Nanobody design against an HxlR-type helix-turn-helix protein

The target is a Bacteroidota protein containing an HxlR-type helix-turn-helix domain. The site is a mostly helical surface where hydrophobic side chains lie among charged and polar ones.

Target sequence: MEHSENDTTMQECPGQLSLLMVRDIMQLLSGRWKMQIVVFLLNNGTTRFMDLQRGVSGISARVLSKDLQELEQSQLVLRKAKDPKLSIVDYELTSNGRDLEPVIKTMAAWGTNYFNK

Starting nanobody (VHH) sequence: EVQLLESGGGEVQPGGSLRLSCAASGFTVGNGDMSWYRQAPGKQREWVSTILWDGKTYYAESVKGRFTISRDNAKNTLYLQMSSLRAEDTAVYYCAKQPAFIEDPSASDAVYWGQGTLVTVKP

A model of the two together, with the target as the first chain:
């Protein structure tokens, strides 16, 4: 009567509306810039570092580099070395990153209603 | 990697019908806004129809009432059902993934494009 028997509570559908899931989402996209980076890549596709910096107004190169590294570690962004002669690096969303689109659009729709009071 | 692959084009008589398909990979069709565009020989690409992530549909005036955009999320496929076809509908039809926030659906600013499928309406 050992091992896996106490996991029977996992017969429910996991990941619906749990507090742990909300916390994890907030940590994943935390900070001033990550959501804006994701939106820019949703709108533009594969983007060079310098174009991404210009597109996310106000972000420094150091902060952009750090946030992109974190988004890559979270498997939301893919880093692609494009041309070794020019040291050009492209960034794009992964399939997981692209799946954030309806989440972001639902948030924007809610915000439109909320802020039009 | 995002790919869009159109099929279903061909020759048809005036008044006929065709159904175009666009198989998508690298994203879920129902999670974004998808459009059909067309380009007749010697003309600029023009917007035909859009289906939004929430299911709302929009049509160019020239096709309204004759064309129906739809999708099947289980097959990850976008469709364009075309009926009452006319000679001016002859074009290469393109499947496209729109940016997250569309400002003007009639603009040709989609993020990803298919290679196109030819529709020819013959006399």
């Amino acid at each position: 009567m050992e091992h896996s028997e106490n996991d029977t509570t996992m017969q429910e559908c996991p990941g619906q509306l749990s507090l742990l899931m909300v916390r994890d989402i907030m940590q994943l996209l935390s900070g001033r810039w990550k959501m804006q980076i994701v939106v820019f890549l949703l709108n533009n596709g594969t983007t060079r570092f310098m174009d991404l910096q210009r597109g996310v107004s106000g972000i420094s190169a150091r902060v952009l580099s750090k946030d992109l590294q974190e988004l890559e570690q979270s498997q939301l962004v893919l880093r692609k070395a494009k041309d070794p002669k020019l040291s050009i690096v492209d960034y794009e969303l992964t399939s997981n990153g692209r799946d954030l689109e309806p989440v972001i659009k639902t948030m924007a729709a809610w915000g439109t209603n909320y802020f039009n009071k | 990697e995002v790919q869009l692959l159109e099929s279903g084009g061909g020759e048809v008589q005036p008044g006929g019908s065709l159904r175009l398909s666009c198989a998508a990979s690298g994203f879920t069709v129902g999670n974004g806004d998808m459009s059909w565009y067309r380009q007749a020989p010697g003309k600029q690409r023009e917007w035909v129809s859009t289906i939004l992530w929430d299911g709302k549909t929009y049509y160019a005036e020239s096709v309204k009432g004759r064309f129906t955009i739809s999708r099947d999320n289980a097959k990850n496929t976008l469709y364009l059902q075309m009926s009452s076809l006319r000679a001016e509908d002859t074009a290469v039809y393109y499947c496209a993934k729109q940016p997250a926030f569309i400002e003007d659906p009639s603009a040709s600013d989609a993020v990803y494009w298919g290679q196109g499928t030819l529709v020819t309406v013959k006399p």

Numbering is sequential along each chain and follows no antibody scheme. All structures and outcomes here are computed predictions, plausible but untested by experiment. Each design is made from the best one so far, called the reference, and compared with it.

Design 1. G32K puts lysine in place of a CDR1 glycine that just grazes target E101. With G32K, the binder is predicted to hold the target far less firmly. No reliable bound arrangement emerges. Lysine could in principle pair with the glutamate, but there is probably no room for it, and the starting design remains the reference.

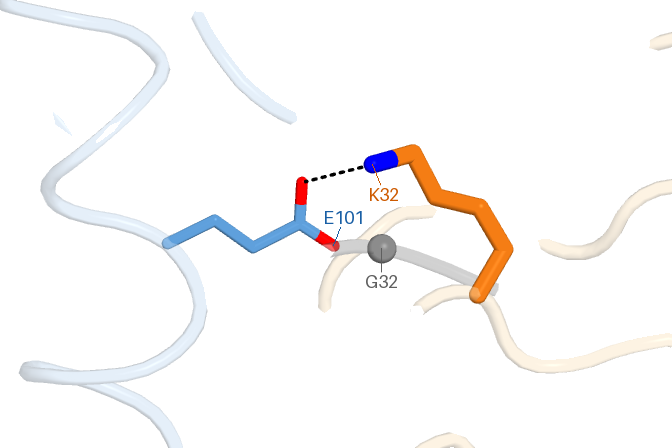
G32K beside target E101, with the old side chain in gray, the new one in orange and target residues in blue. Throughout, dashed lines are the polar contacts of just the one model drawn; some don't hold up in repeat predictions, and the text doesn't count them.

Design 2. P99G removes a CDR3 proline that rests against target N43. After this change, affinity for the target is expected to stay about where it is. The glycine only skims target L42, N43 and E101, so the ring's contact and rigidity seem to add little. The reference keeps its proline.

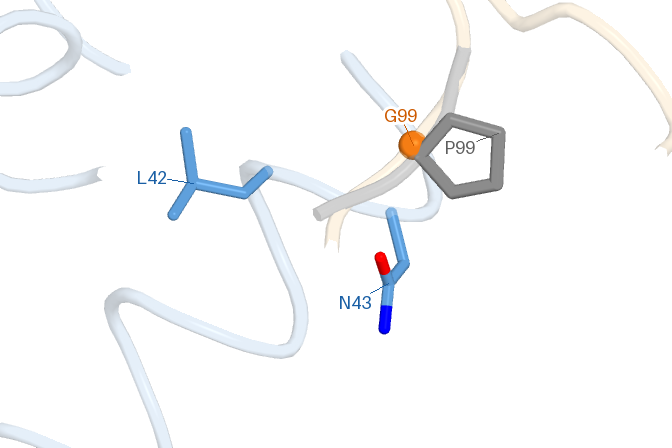
P99G with target L42 and N43.

Design 3. G26Y and F27K alter neighbouring CDR1 residues that both meet target R98, the glycine through a backbone hydrogen bond and the phenylalanine through packing. Modelled engagement of the target intensifies, and this variant becomes the reference. Binder Y26 lies against target S95 and R98, while binder K27 forms a salt bridge with target D99. Framework E1 gains a hydrogen bond to target T46, though it also nears the like-charged target E92. Elsewhere, binder D33 no longer sits close to the acidic target E101, and CDR3 loses some packing. Both the aromatic ring and the charge pair plausibly help, but their contributions cannot be separated.

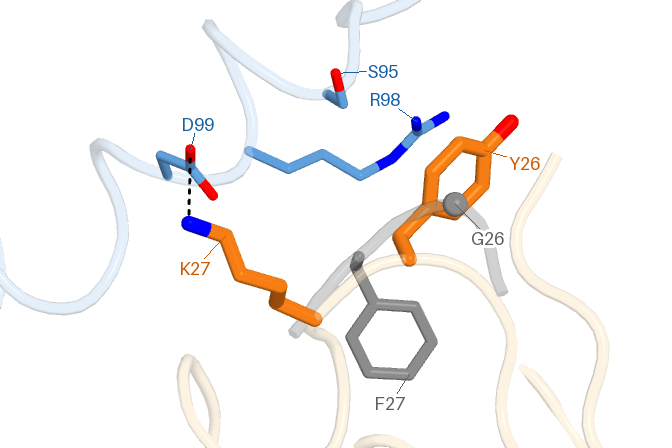
G26Y and F27K with target S95, R98 and D99.

Design 4. Consider D33Q in CDR1 with V111S in CDR3. The aspartate forms a salt bridge with target K105, and the valine leans on target N43 and N44. Relative to the reference, predicted affinity is sharply lowered, and the complex cannot be placed with confidence. Losing the charge pair, the packing or both could be responsible. Neither change is kept.

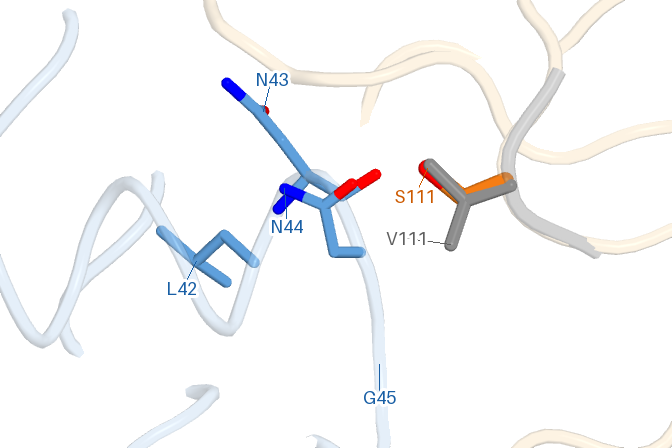
V111S with target L42, N43, N44 and G45, the variant superposed on the earlier design's pose.

Design 5. G32A adds a methyl group to the CDR1 glycine that brushes target E101. With G32A, the modelled binder holds the target less firmly. The alanine makes only glancing contact with target E101 and K105. CDR3 regains some packing, but binder E1 loses its hydrogen bond to target T46, and binder Y26 comes off target R98. Even a methyl may shift how the binder sits, and glycine stays.

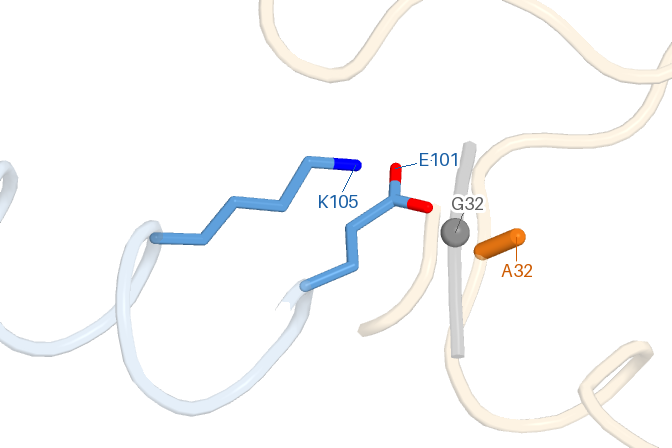
G32A with target E101 and K105.

Design 6. W53N replaces the CDR2 tryptophan that covers target P102 and K105. With asparagine here, affinity is expected to decrease. The small polar side chain hardly reaches either residue, and renewed CDR3 contact with target E101 and I104 does not compensate. The broad indole probably suits the nonpolar surfaces of the proline ring and lysine stem, and it is retained.

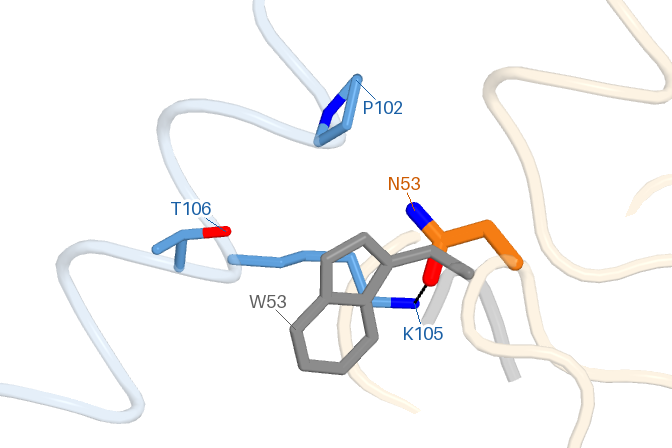
W53N with target P102, K105 and T106.

Design 7. Y112F takes the hydroxyl off a CDR3 tyrosine in faint contact with target G45. Predicted engagement strengthens, making this the new reference. The phenylalanine settles against that glycine, and binder F101 recovers target I104, although binder P99 and A100 ease away from target N43 and L42, respectively. Without a hydroxyl to keep solvated, the ring can presumably approach the target loop more closely.

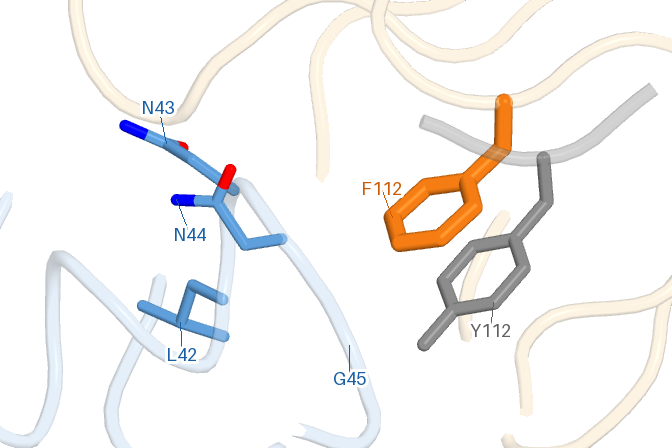
Y112F with target L42, N43, N44 and G45.

Design 8. Consider G32A again, now alongside binder F112, with the glycine still at the fringe of target E101. Relative to the reference, computed affinity is lowered, and the change is dropped. Alanine touches the glutamate just as lightly, so the contacts do not explain the loss. CDR1 may need a backbone shape that glycine adopts more easily.

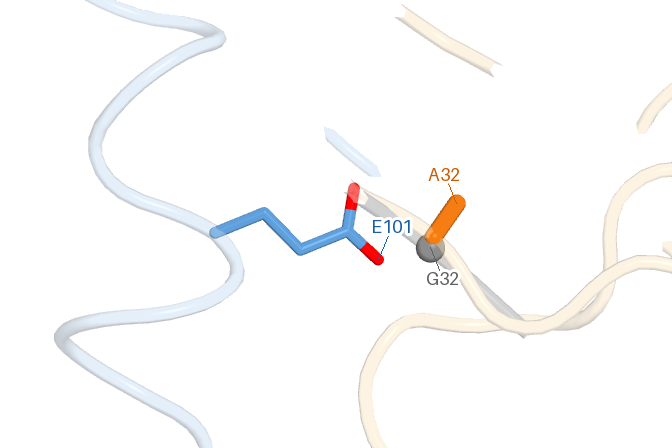
G32A with target E101.

Design 9. F101W enlarges the CDR3 phenylalanine nestled among target V39, I104, K105 and A108. With F101W, the binder is predicted to grip the target much less firmly. Of those partners, tryptophan keeps only A108, while binder A100 regains target L42. The indole seems too large for this mostly hydrophobic recess, and phenylalanine stays.

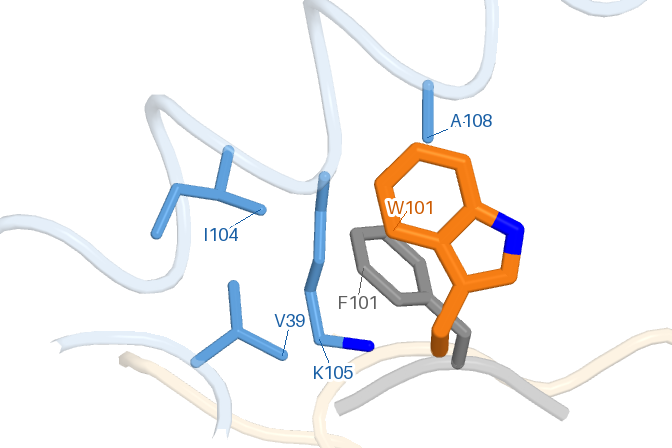
F101W with target V39, I104, K105 and A108.

Design 10. K27R and G32L change the CDR1 lysine paired with target D99 and the glycine near target E101. With both in place, affinity is expected to fall steeply. No dependable pose is found, and neither change is carried forward. Arginine preserves the charge, so the other results at binder position 32 make leucine the likelier cause, though this design does not isolate it.

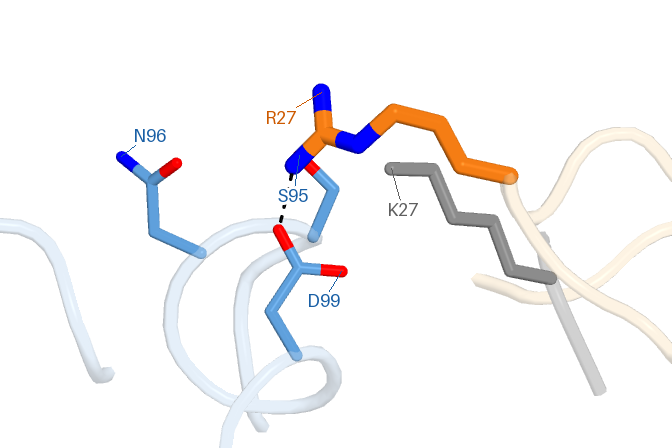
K27R with target S95, N96 and D99.

Design 11. Y26Q swaps out the CDR1 tyrosine lying along target R98. Engagement by this variant wanes in the model. Glutamine still contacts the arginine, and binder N31 even gains a hydrogen bond to that residue's backbone, so the contacts offer no clear explanation. A rigid ring may simply cover arginine better than a flexible amide does. Tyrosine is kept.

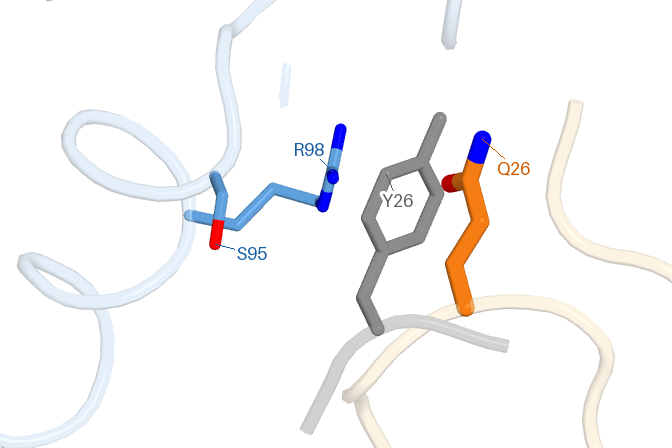
Y26Q with target S95 and R98.

Design 12. Consider G32T in CDR1 with P99D in CDR3. The glycine lightly touches target E101, and the proline skirts target N43 and K105. Against the reference, predicted affinity is greatly lowered, with no convincing complex to inspect. Threonine may crowd CDR1, and aspartate may be repelled by target E101, but the effects cannot be told apart. Both changes are discarded.

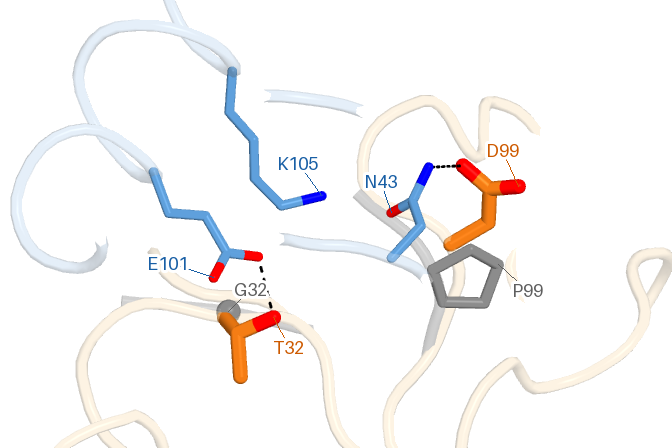
P99D and G32T with target N43, E101 and K105.

Design 13. A100V enlarges a CDR3 alanine whose backbone hydrogen-bonds to target N43 and K105. With A100V, the binder is predicted to hold the target more firmly, and it becomes the reference. Valine preserves those bonds and fits against target V39, L42, E101 and K105, apparently filling space that alanine leaves empty. Binder N31 also gains a hydrogen bond to the backbone of target R98.

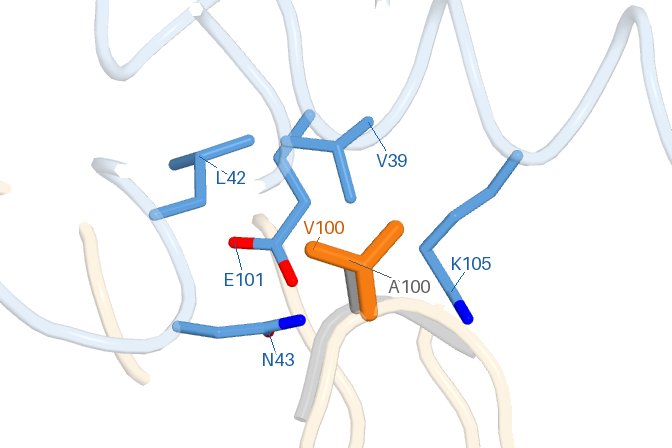
A100V with target V39, L42, N43, E101 and K105.

Design 14. P99I replaces the adjacent CDR3 proline, now in only marginal contact with target N43. Following this change, affinity is expected to drop sharply, and the binder finds no well-defined pose. Since glycine is tolerated here in the starting design, branched bulk is a likelier problem than loss of the ring. Proline remains.

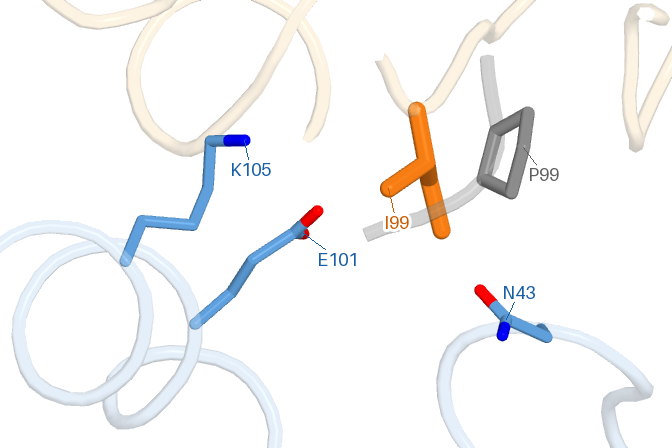
P99I with target N43, E101 and K105, the variant superposed on the earlier design's pose.

Design 15. K97H changes the lysine at the base of CDR3 that forms a salt bridge with target E101. Modelled engagement weakens drastically, leaving no trustworthy bound structure. Histidine is shorter and mostly uncharged at neutral pH, so it probably cannot sustain the pairing. The reference keeps lysine.

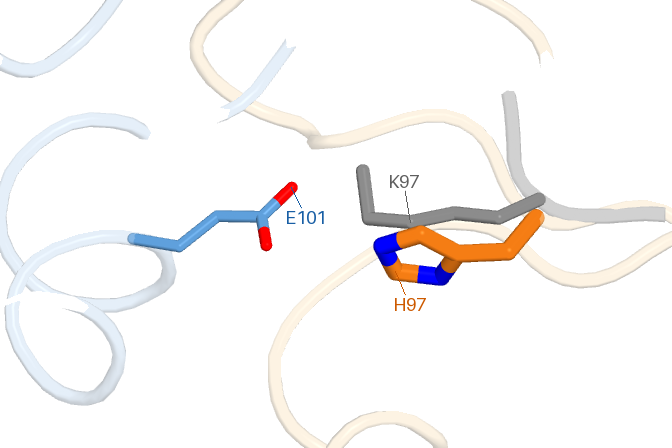
K97H with target E101, the variant superposed on the earlier design's pose.

Design 16. Consider F112P, which removes the CDR3 ring that now rests on target N43. Relative to the reference, computed affinity is lowered. Proline makes no lasting target contact. Binder V100 adds packing against target N43, but binder E1 loses its hydrogen bond to target T46 and binder F101 leaves target I104. The missing aromatic surface and a constrained backbone may both contribute, and the change is not kept.

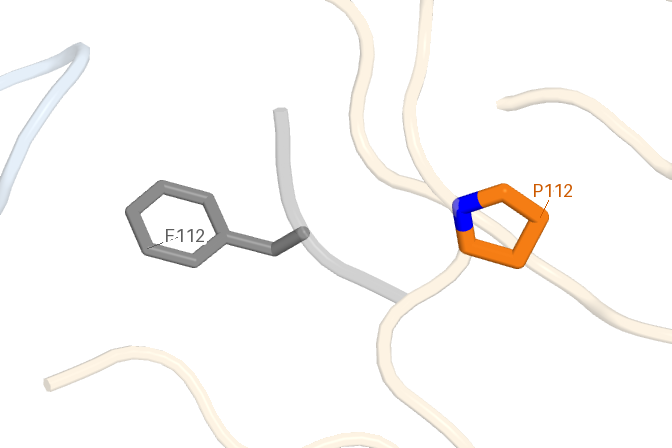
F112P, with the previous binder superposed on the new pose and no target residue near enough to draw.

The best overall is design 13, which carries G26Y, F27K, A100V and Y112F. It is predicted to bind far better than the starting nanobody, and its interface is modelled with confidence.

Final sequence: EVQLLESGGGEVQPGGSLRLSCAASYKTVGNGDMSWYRQAPGKQREWVSTILWDGKTYYAESVKGRFTISRDNAKNTLYLQMSSLRAEDTAVYYCAKQPVFIEDPSASDAVFWGQGTLVTVKP

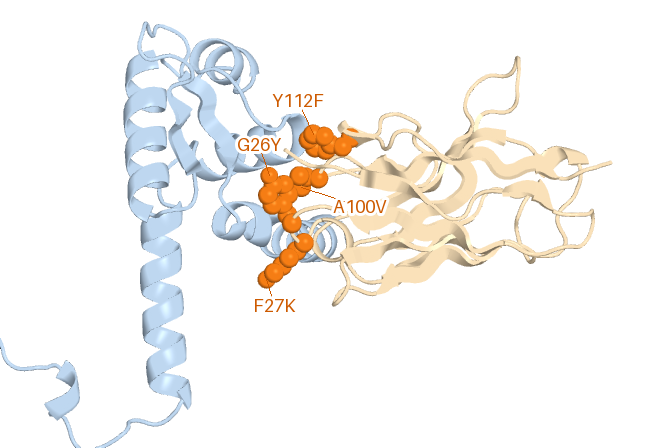
The final complex, with the target in pale blue, the binder in pale orange and side chains that differ from the start as orange spheres.

The predictions favor a binder that combines closely fitted nonpolar side chains with complementary charges. In CDR3, that means valine at 100 against target V39 and L42, phenylalanine at 101 against target V39, I104 and A108, and phenylalanine at 112 joining binder V111 over target N43. Broad aromatic rings suit binder position 26, on target R98, and position 53, where tryptophan spans target P102, K105 and A109 and hydrogen-bonds to target T106. Binder K27, D33 and K97 pair with target D99, K105 and E101, respectively, with the most direct support for K97, while binder E1 and N31 add hydrogen bonds.

The same predictions argue against replacing glycine at binder position 32, placing a bulky branched residue at 99, enlarging the ring at 101, removing the aromatic rings at 26, 53 or 112, or giving up the long, positively charged side chain at 97.